# Designing a nanobody against an Xre family regulator

The target is a DNA-binding Xre family transcriptional regulator from Actinomycetes, possibly a single domain of it.

Target sequence: MVELDYVWHLREIMAERGMFSTAELRPLLAARGVDLSPSQVYRLVVDKPERLSLRTLMALLDILGCAMHDLIEPLPARTVGE

Starting nanobody, numbered sequentially along the chain: QVQLQESGGGLVQAGGSLRLSCAASGRTDSIYIVGWFRQAPGTEREFVAAIEWSTGKTYYADSVKGRFTISIDKAKNTVYLQMNSLKPEDTAVYYCAALLEPWVDIGWNYWGQGTQVTVSS

In silico complex, binder last:
């Protein structure tokens, strides 16, 4: 069996746009109807989310002007060859 | 606690060059990254370039890649923006800003007063 993992590129894309804080991202999300707490936005930025609503994903793509594959890059995790 | 002063702005013809300076003073040991922003009348402030204080890692907006170079002289606590191949659309007030801690709910902490760059056609 092959299990896919992923790379979460949010910090890299934010940095390319001069965004280095969650204070810059949180109001832009709120303007698009995505109301997250400061700690939720922090985890979104510094951690790799295990769950992500499509509404939040679309808001991020719109804010950052990027494609979905720029933000979420699939990787092979490992192959279990028993 | 951190003070920033820009210099080097002026009037230049299209195709020309300018070097902006951002002199930092105060608690400069607390700076994580210094950035340049610009704002033309009637527009929102736009990111231009940034450099991490300790590592020297650089970031550039797409509109300036290949034309602008950001650098740091840590001995002088000064960040430079070398602007080459200037275009009329680069006309703006340029601001430097300092950020102390990345990825927290506090944005760019300190801002300079700005320096005018005018590029004539």
């Amino acid at each position: 069996m092959v299990e896919l993992d992923y790379v979460w590129h949010l910090r890299e894309i934010m940095a390319e746009r001069g965004m280095f804080s969650t204070a810059e991202l949180r109001p832009l999300l709120a303007a698009r109807g995505v109301d997250l707490s400061p700690s939720q936005v922090y985890r979104l930025v510094v951690d790799k989310p295990e769950r992500l609503s499509l509404r939040t994903l679309m808001a991020l793509l719109d804010i950052l002007g990027c494609a979905m594959h720029d933000l979420i890059e699939p990787l092979p995790a490992r192959t279990v060859g028993e | 606690q951190v003070q920033l002063q820009e210099s080097g702005g002026g009037l230049v013809q299209a195709g020309g060059s300018l070097r902006l300076s951002c002199a930092a003073s105060g608690r400069t040991d607390s700076i994580y990254i210094v950035g340049w922003f610009r704002q033309a009348p009637g527009t929102e402030r736009e990111f231009v370039a940034a450099i991490e204080w300790s590592t020297g890692k650089t970031y550039y907006a797409d509109s300036v890649k290949g034309r602008f170079t950001i650098s740091i002289d840590k001995a002088k606590n000064t960040v430079y923006l070398q602007m080459n191949s200037l275009k009329p659309e680069d006309t703006a007030v340029y601001y430097c800003a300092a950020l102390l801690e990345p990825w927290v709910d506090i944005g760019w902490n300190y801002w300079g007063q700005g320096t005018q760059v005018t590029v004539s056609s």

All structures and effects described here are model predictions, untested by experiment.

## Trial 1

Problem: Should we worry that L99Y with P102G might wreck binding relative to the reference, meaning the best design so far?

Solution: Yes, predicted binding is far worse. In the binder's CDR3, L99 rests against target F20 and P102 grazes it. The variant cannot be placed reliably on the target. Tyrosine may crowd F20, or glycine may loosen a loop that proline stiffens.

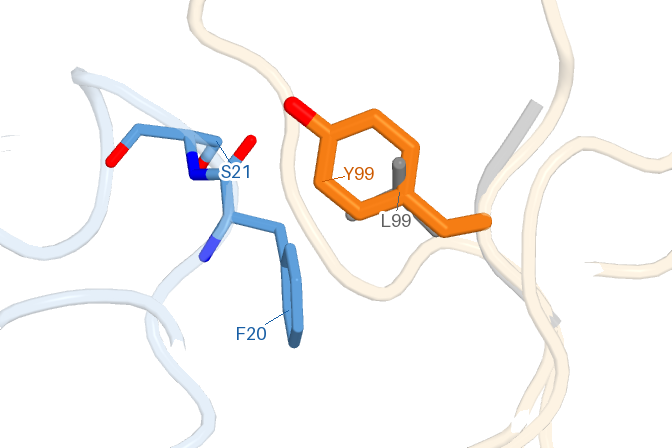
L99Y beside target F20 and S21, with the variant laid onto the earlier pose (old side chain gray, new orange, target blue). The close-ups each come from a single predicted structure, whose polar contacts are dashed; the text counts only contacts that most of the models share.

## Trial 2

Problem: Is D105E with G107R a tighter or a looser binder than the reference?

Solution: Much looser, by prediction, with no dependable pose. CDR3's D105 hydrogen-bonds to target T22 and the A23 backbone and forms a salt bridge with R26. Binder G107 skims target S21 and A23. Glutamate keeps the charge but may overreach these partners, while arginine may not fit where glycine sits.

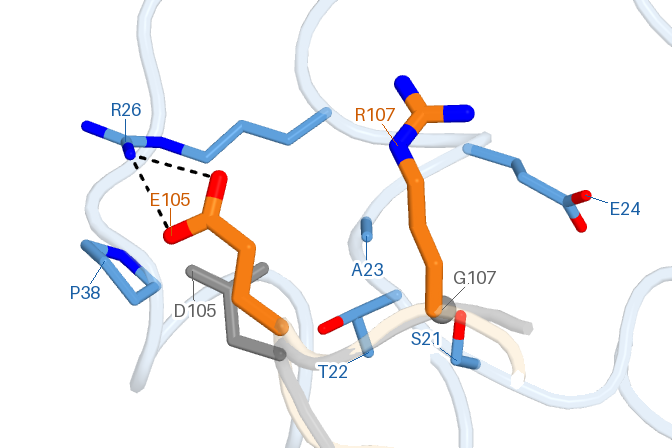
D105E and G107R near target S21, T22, A23 and R26.

## Trial 3

Problem: Is the Y59L variant going to bind the target worse?

Solution: Yes, far worse in the model. Y59, in CDR2, lies against target A15 and F20, and this mutation alone leaves the binding mode uncertain. Leucine is hydrophobic too, so the site probably needs something more particular, such as tyrosine's reach and flat ring.

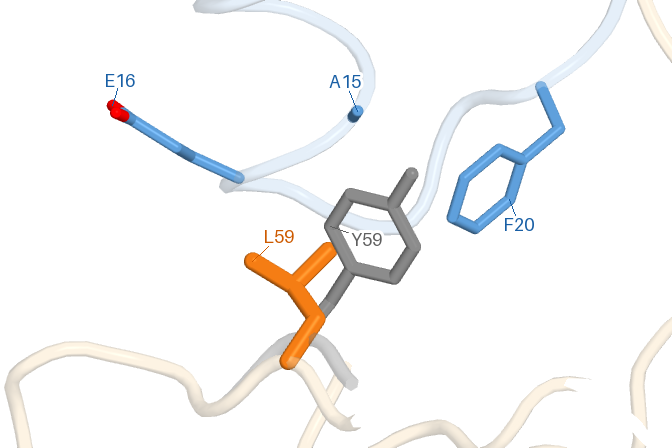
Y59L beside target A15, E16 and F20.

## Trial 4

Problem: Is there reason to fear that L99F with I106V will spoil binding?

Solution: Yes, computed binding falls sharply and no convincing complex emerges. In CDR3, L99 meets target F20, while I106 only brushes target S21 and A23. A rigid ring replacing leucine seems more disruptive than trimming a peripheral methyl group, though this pair alone cannot settle that.

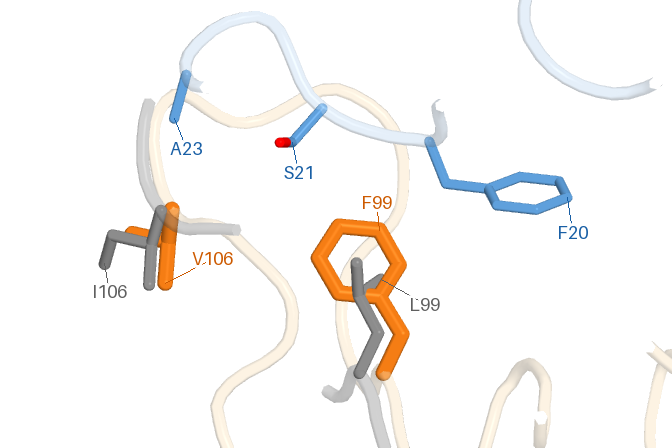
L99F and I106V with target F20, S21 and A23.

## Trial 5

Problem: Compared with the reference, does I106V alone bind more tightly or more loosely?

Solution: Neither; predicted affinity is about the same, and the reference stays. Valine makes the same glancing contact with target S21 and A23 as isoleucine. This points to L99F as the trouble in trial 4, perhaps because the space beside target F20 suits leucine better than a ring.

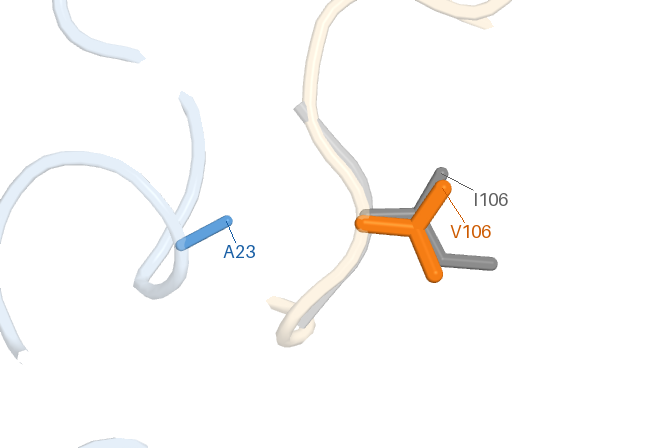
I106V next to target A23.

## Trial 6

Problem: Will P102Y with I106Q bind the target worse?

Solution: Yes, it is predicted to bind worse, and its placement is unreliable. Both CDR3 residues make only faint contact in the reference, P102 with target F20 and I106 with target S21 and A23. Losing proline's constraint, adding a bulky ring or introducing a polar amide could each unsettle the loop.

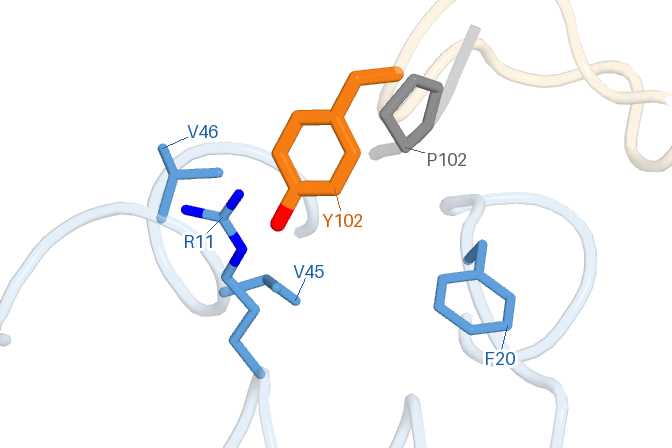
P102Y near target R11, F20, V45 and V46.

## Trial 7

Problem: Should we be concerned that W103G with I106S might ruin binding?

Solution: Yes, modelled binding is far weaker, with no trustworthy pose. CDR3's W103 nestles among target R11, M14, M19, F20, V45 and V46, and its backbone hydrogen-bonds to that of F20. Glycine would leave this largely hydrophobic pocket empty. That is the likelier cause, although serine also alters the binder's light contact at position 106.

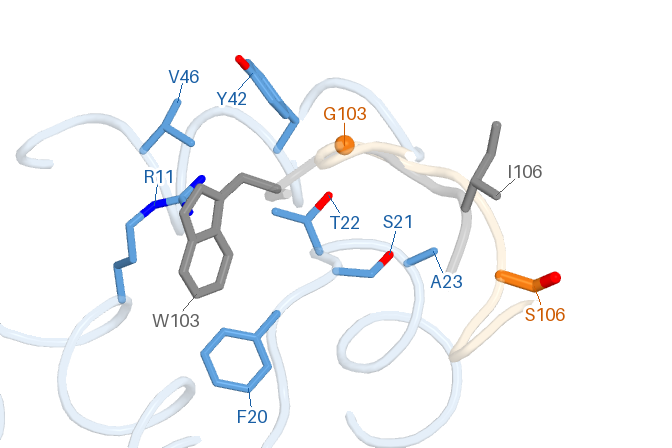
W103G and I106S with target R11, F20, A23, Y42 and V46.

## Trial 8

Problem: Relative to the reference, is N109Q a tighter or a looser binder?

Solution: Tighter, according to the prediction, so it becomes the reference. Glutamine lengthens this CDR3 side chain by one methylene and keeps the amide. Neither residue touches the target consistently, so their contacts do not explain the gain.

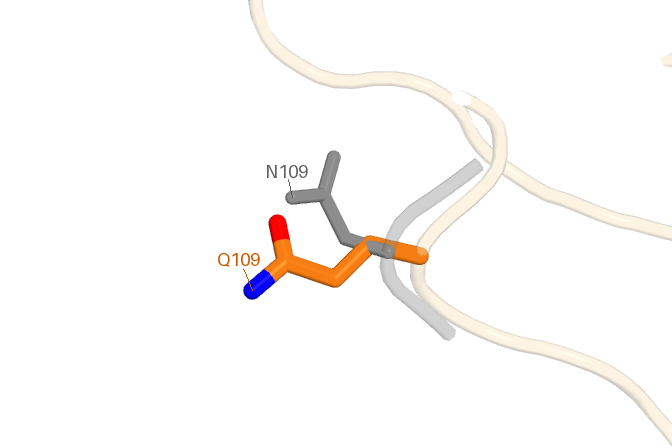
N109Q, with no target residue close enough to be drawn.

## Trial 9

Problem: Is W108N going to bind the target worse?

Solution: Yes, much worse by prediction, and the model no longer settles on a pose. In the reference, CDR3's W108 leans on target F20 and hydrogen-bonds to the backbone of target G18. Asparagine can also donate a hydrogen bond, but probably lacks the reach and broad surface to do both jobs.

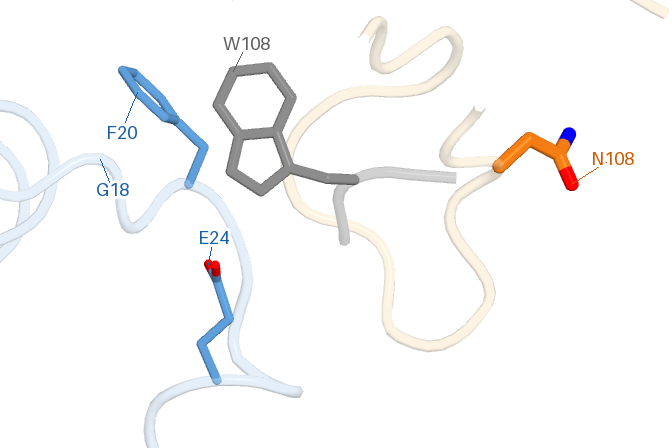
W108N near target G18, F20 and E24, with the variant laid onto the earlier pose.

## Trial 10

Problem: Should we worry about combining Y59V, L99F and W108H?

Solution: Yes, expected binding drops steeply and the complex is poorly defined. All three binder positions border target F20. Valine removes the CDR2 ring that also covers target A15, histidine shrinks the ring that reaches target G18, and L99F is already suspect. Any of them could be responsible.

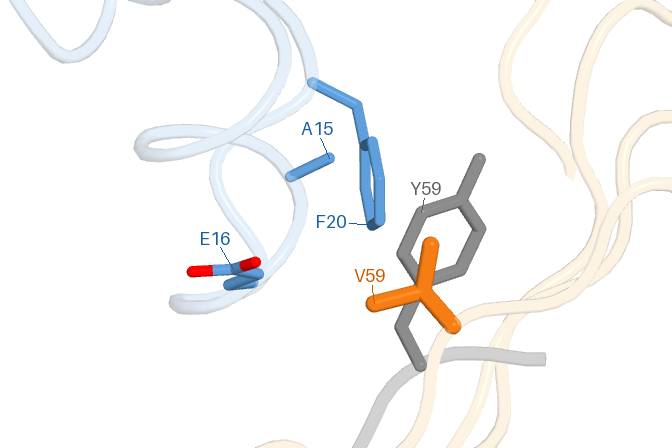
Y59V beside target A15, E16 and F20.

## Trial 11

Problem: Does I33V with V104T bind more tightly or more loosely than the reference?

Solution: More tightly in the model, and both mutations carry forward. In CDR1, V33 keeps isoleucine's contact with target F20. In CDR3, T104 keeps valine's backbone hydrogen bonds to target T22.

Elsewhere, binder Y32 now meets target F20 and binder Y59 reaches target E16, while binder D105 loses its hold on target A23 and its own backbone's bond to T22. These conservative mutations may let the loops settle differently around F20, but neither can be credited alone.

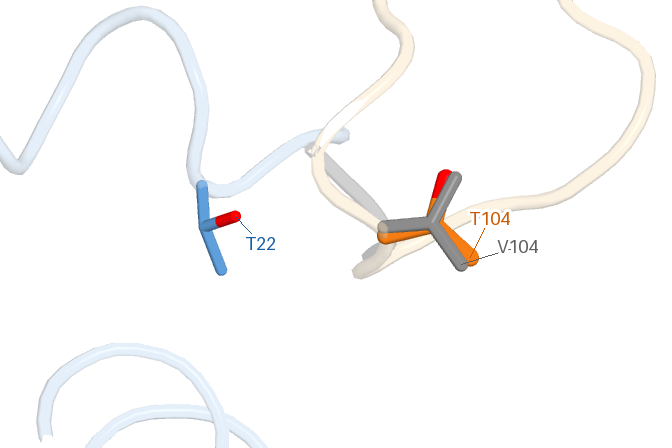
V104T next to target T22.

## Trial 12

Problem: Will Y59V with T104V and D105Y bind the target worse?

Solution: Yes, predicted binding is far poorer, with no credible pose. Binder Y59 covers target A15, E16 and F20, which valine is probably too short to span. In CDR3, T104V undoes a mutation from trial 11, and D105Y replaces a small hydrogen-bond partner of target T22 with a bulky ring. Their shares of the loss are unknown.

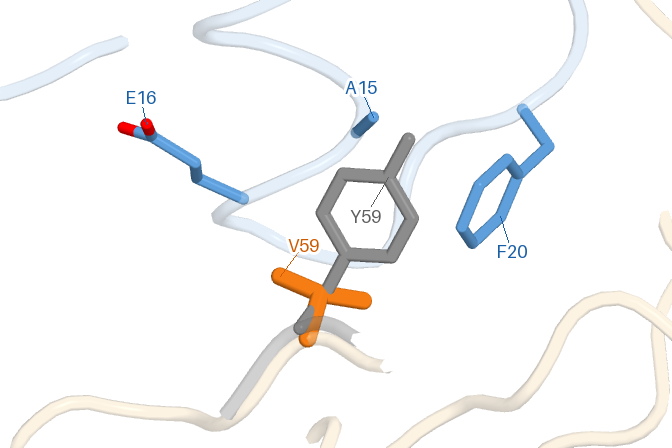
Y59V with target A15, E16 and F20.

## Trial 13

Problem: Is there cause to fear that Y32Q with D105G will damage binding?

Solution: Yes, binding is predicted to worsen. In CDR1, Q32 fails to maintain tyrosine's contact with target F20. In CDR3, G105 gives up aspartate's hydrogen bond to target T22 and merely skims T22 and A23. Binder F47 gains contact with target E16, and binder W103 with target A15, but these apparently do not compensate.

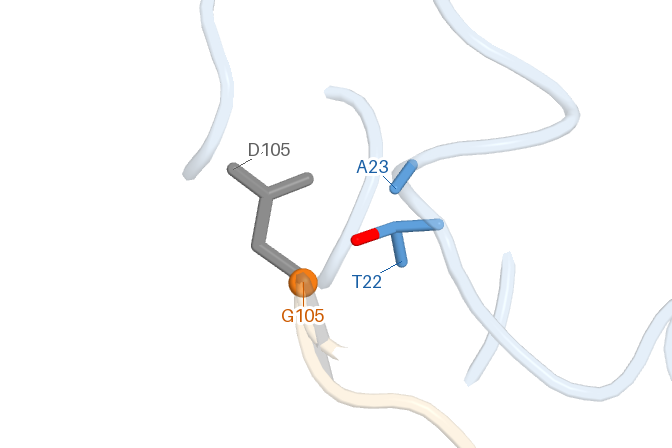
D105G beside target T22 and A23.

## Trial 14

Problem: Against the reference, is W103I with W108Y a tighter or a looser binder?

Solution: Far looser, as computed, and its position on the target is unresolved. Both CDR3 tryptophans shrink at once. Isoleucine probably underfills the pocket around target M14, M19 and V45, while tyrosine may not reproduce the bond to target G18. Staying hydrophobic at one site and aromatic at the other appears insufficient.

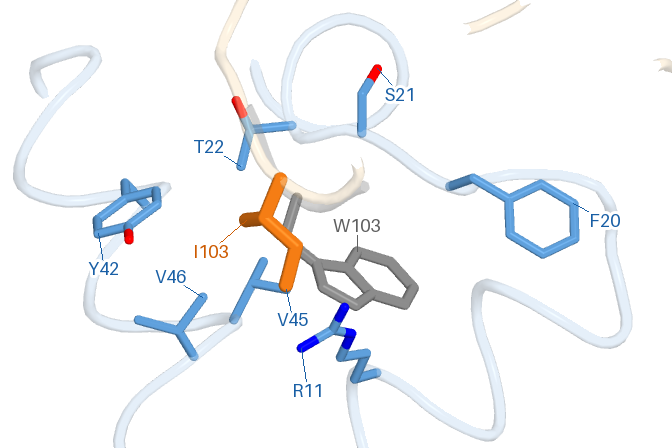
W103I among target R11, F20, Y42, V45 and V46.

## Trial 15

Problem: Is Y59V with T104L and W108S going to bind worse?

Solution: Yes, far worse in the prediction, with no reliable complex. The binder loses two rings that flank target F20, at positions where single mutations have already proved costly. Leucine could in principle keep binder T104's backbone bonds to target T22, so this trial says little about position 104.

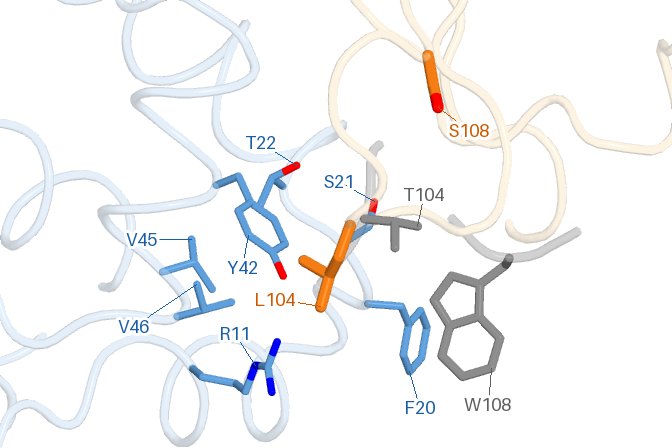
T104L and W108S with target F20, S21 and T22 among the residues nearby.

## Trial 16

Problem: Should we worry that E52I, S54N and I106V together might wreck binding?

Solution: No, they are predicted to enhance it, and all three enter the reference. In CDR2, E52 has no lasting target contact, whereas I52 sits against target F20. Binder N54, like serine, makes no stable contact, and binder V106 still grazes target S21. Target E12 also gains a salt bridge with binder K57 and a hydrogen bond with binder Y59.

Replacing a charge with a hydrophobic side chain beside F20 is a plausible explanation, especially as I106V was neutral earlier, but E52I is not tested alone.

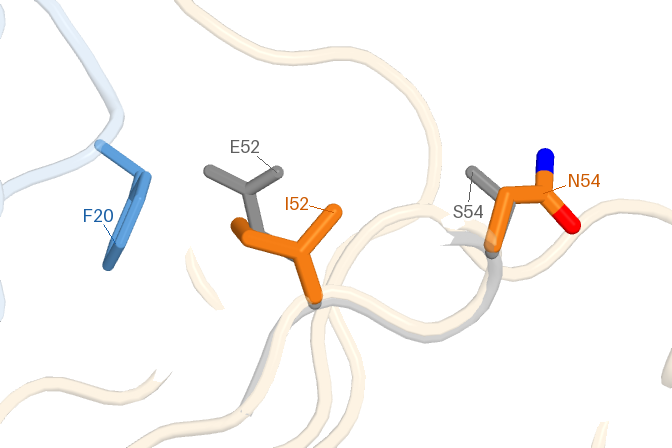
E52I and S54N near target F20.

## Trial 17

Problem: Is I52N with G107N a tighter or a looser binder than the reference?

Solution: Much looser, the model predicts, and no pose is well supported. I52N puts a polar amide where CDR2 makes hydrophobic contact with target F20. G107N adds a side chain close to target S21 and may strain CDR3. Earlier designs dock with glutamate at binder position 52, so polarity there may not be the whole explanation.

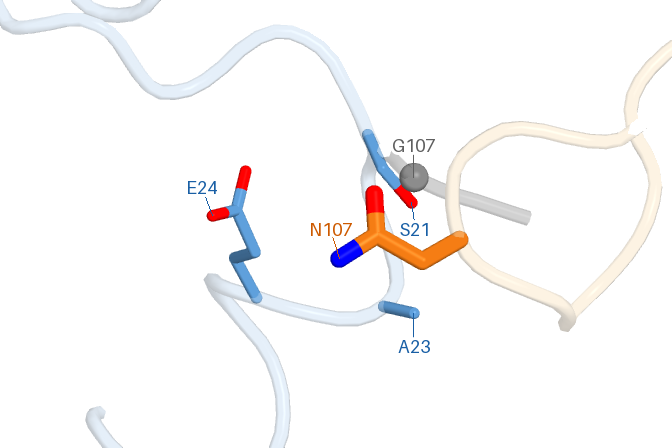
G107N near target S21, A23 and E24.

## Trial 18

Problem: Will Y32R with V33L bind the target worse?

Solution: Yes, predicted binding is far worse. In CDR1, R32 loses tyrosine's contact with target F20, although L33 still touches it. Binder I52 also comes away from F20, and the hydrogen bonds from binder Y59 to target E12 and binder W108 to target G18 disappear. Arginine's charge or leucine's different shape may disturb the whole cluster.

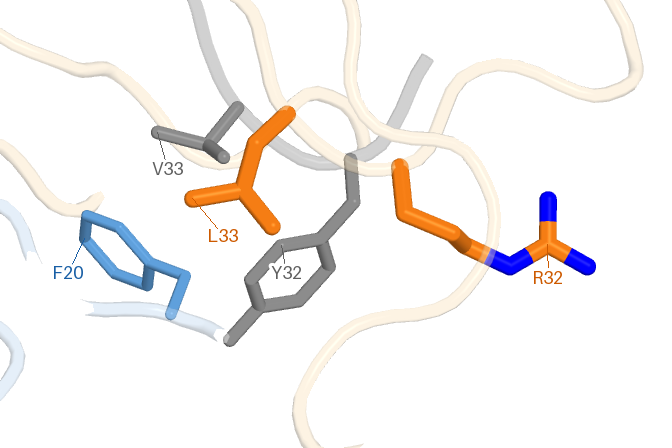
Y32R and V33L beside target F20.

## The best design

The reference from trial 16 is the best overall, carrying I33V, E52I, S54N, V104T, I106V and N109Q. It is predicted to bind far better than the starting nanobody, with moderate confidence in the modelled interface.

Final sequence: QVQLQESGGGLVQAGGSLRLSCAASGRTDSIYVVGWFRQAPGTEREFVAAIIWNTGKTYYADSVKGRFTISIDKAKNTVYLQMNSLKPEDTAVYYCAALLEPWTDVGWQYWGQGTQVTVSS

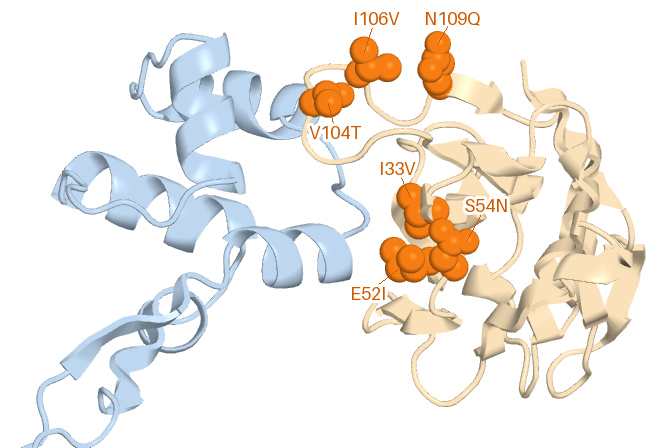
The final complex, with the target pale blue, the binder pale orange and side chains that differ from the start as orange spheres.

## What this target wants

Above all, the predictions favor enclosing F20, which lies in a target loop, with aromatic and aliphatic side chains. Binder Y32, V33, A50, I52, Y59, L99, W103 and W108 surround it. The favored pattern is compact hydrophobic residues at 33 and 52, leucine at 99, and rings at 32, 59, 103 and 108.

Binder W103 fills the pocket between target R11, M14, M19, F20, V45 and V46, and W108 bonds to the target's G18 backbone. Binder Y59 lies along the target helix from E12 to E16, with K57 supplying a positive partner for E12. Binder framework residue F47 covers target R17 and G18, while the backbones of W103 and T104 pair with target F20 and T22.

The predictions argue against shrinking binder Y59 or W108, or placing a ring at 99. They also favor keeping binder Y32, P102, W103, D105 and G107, though these are changed only in combinations. Conservative mutations are accommodated at binder positions 33, 54, 104, 106 and 109, provided the packing around target F20 survives.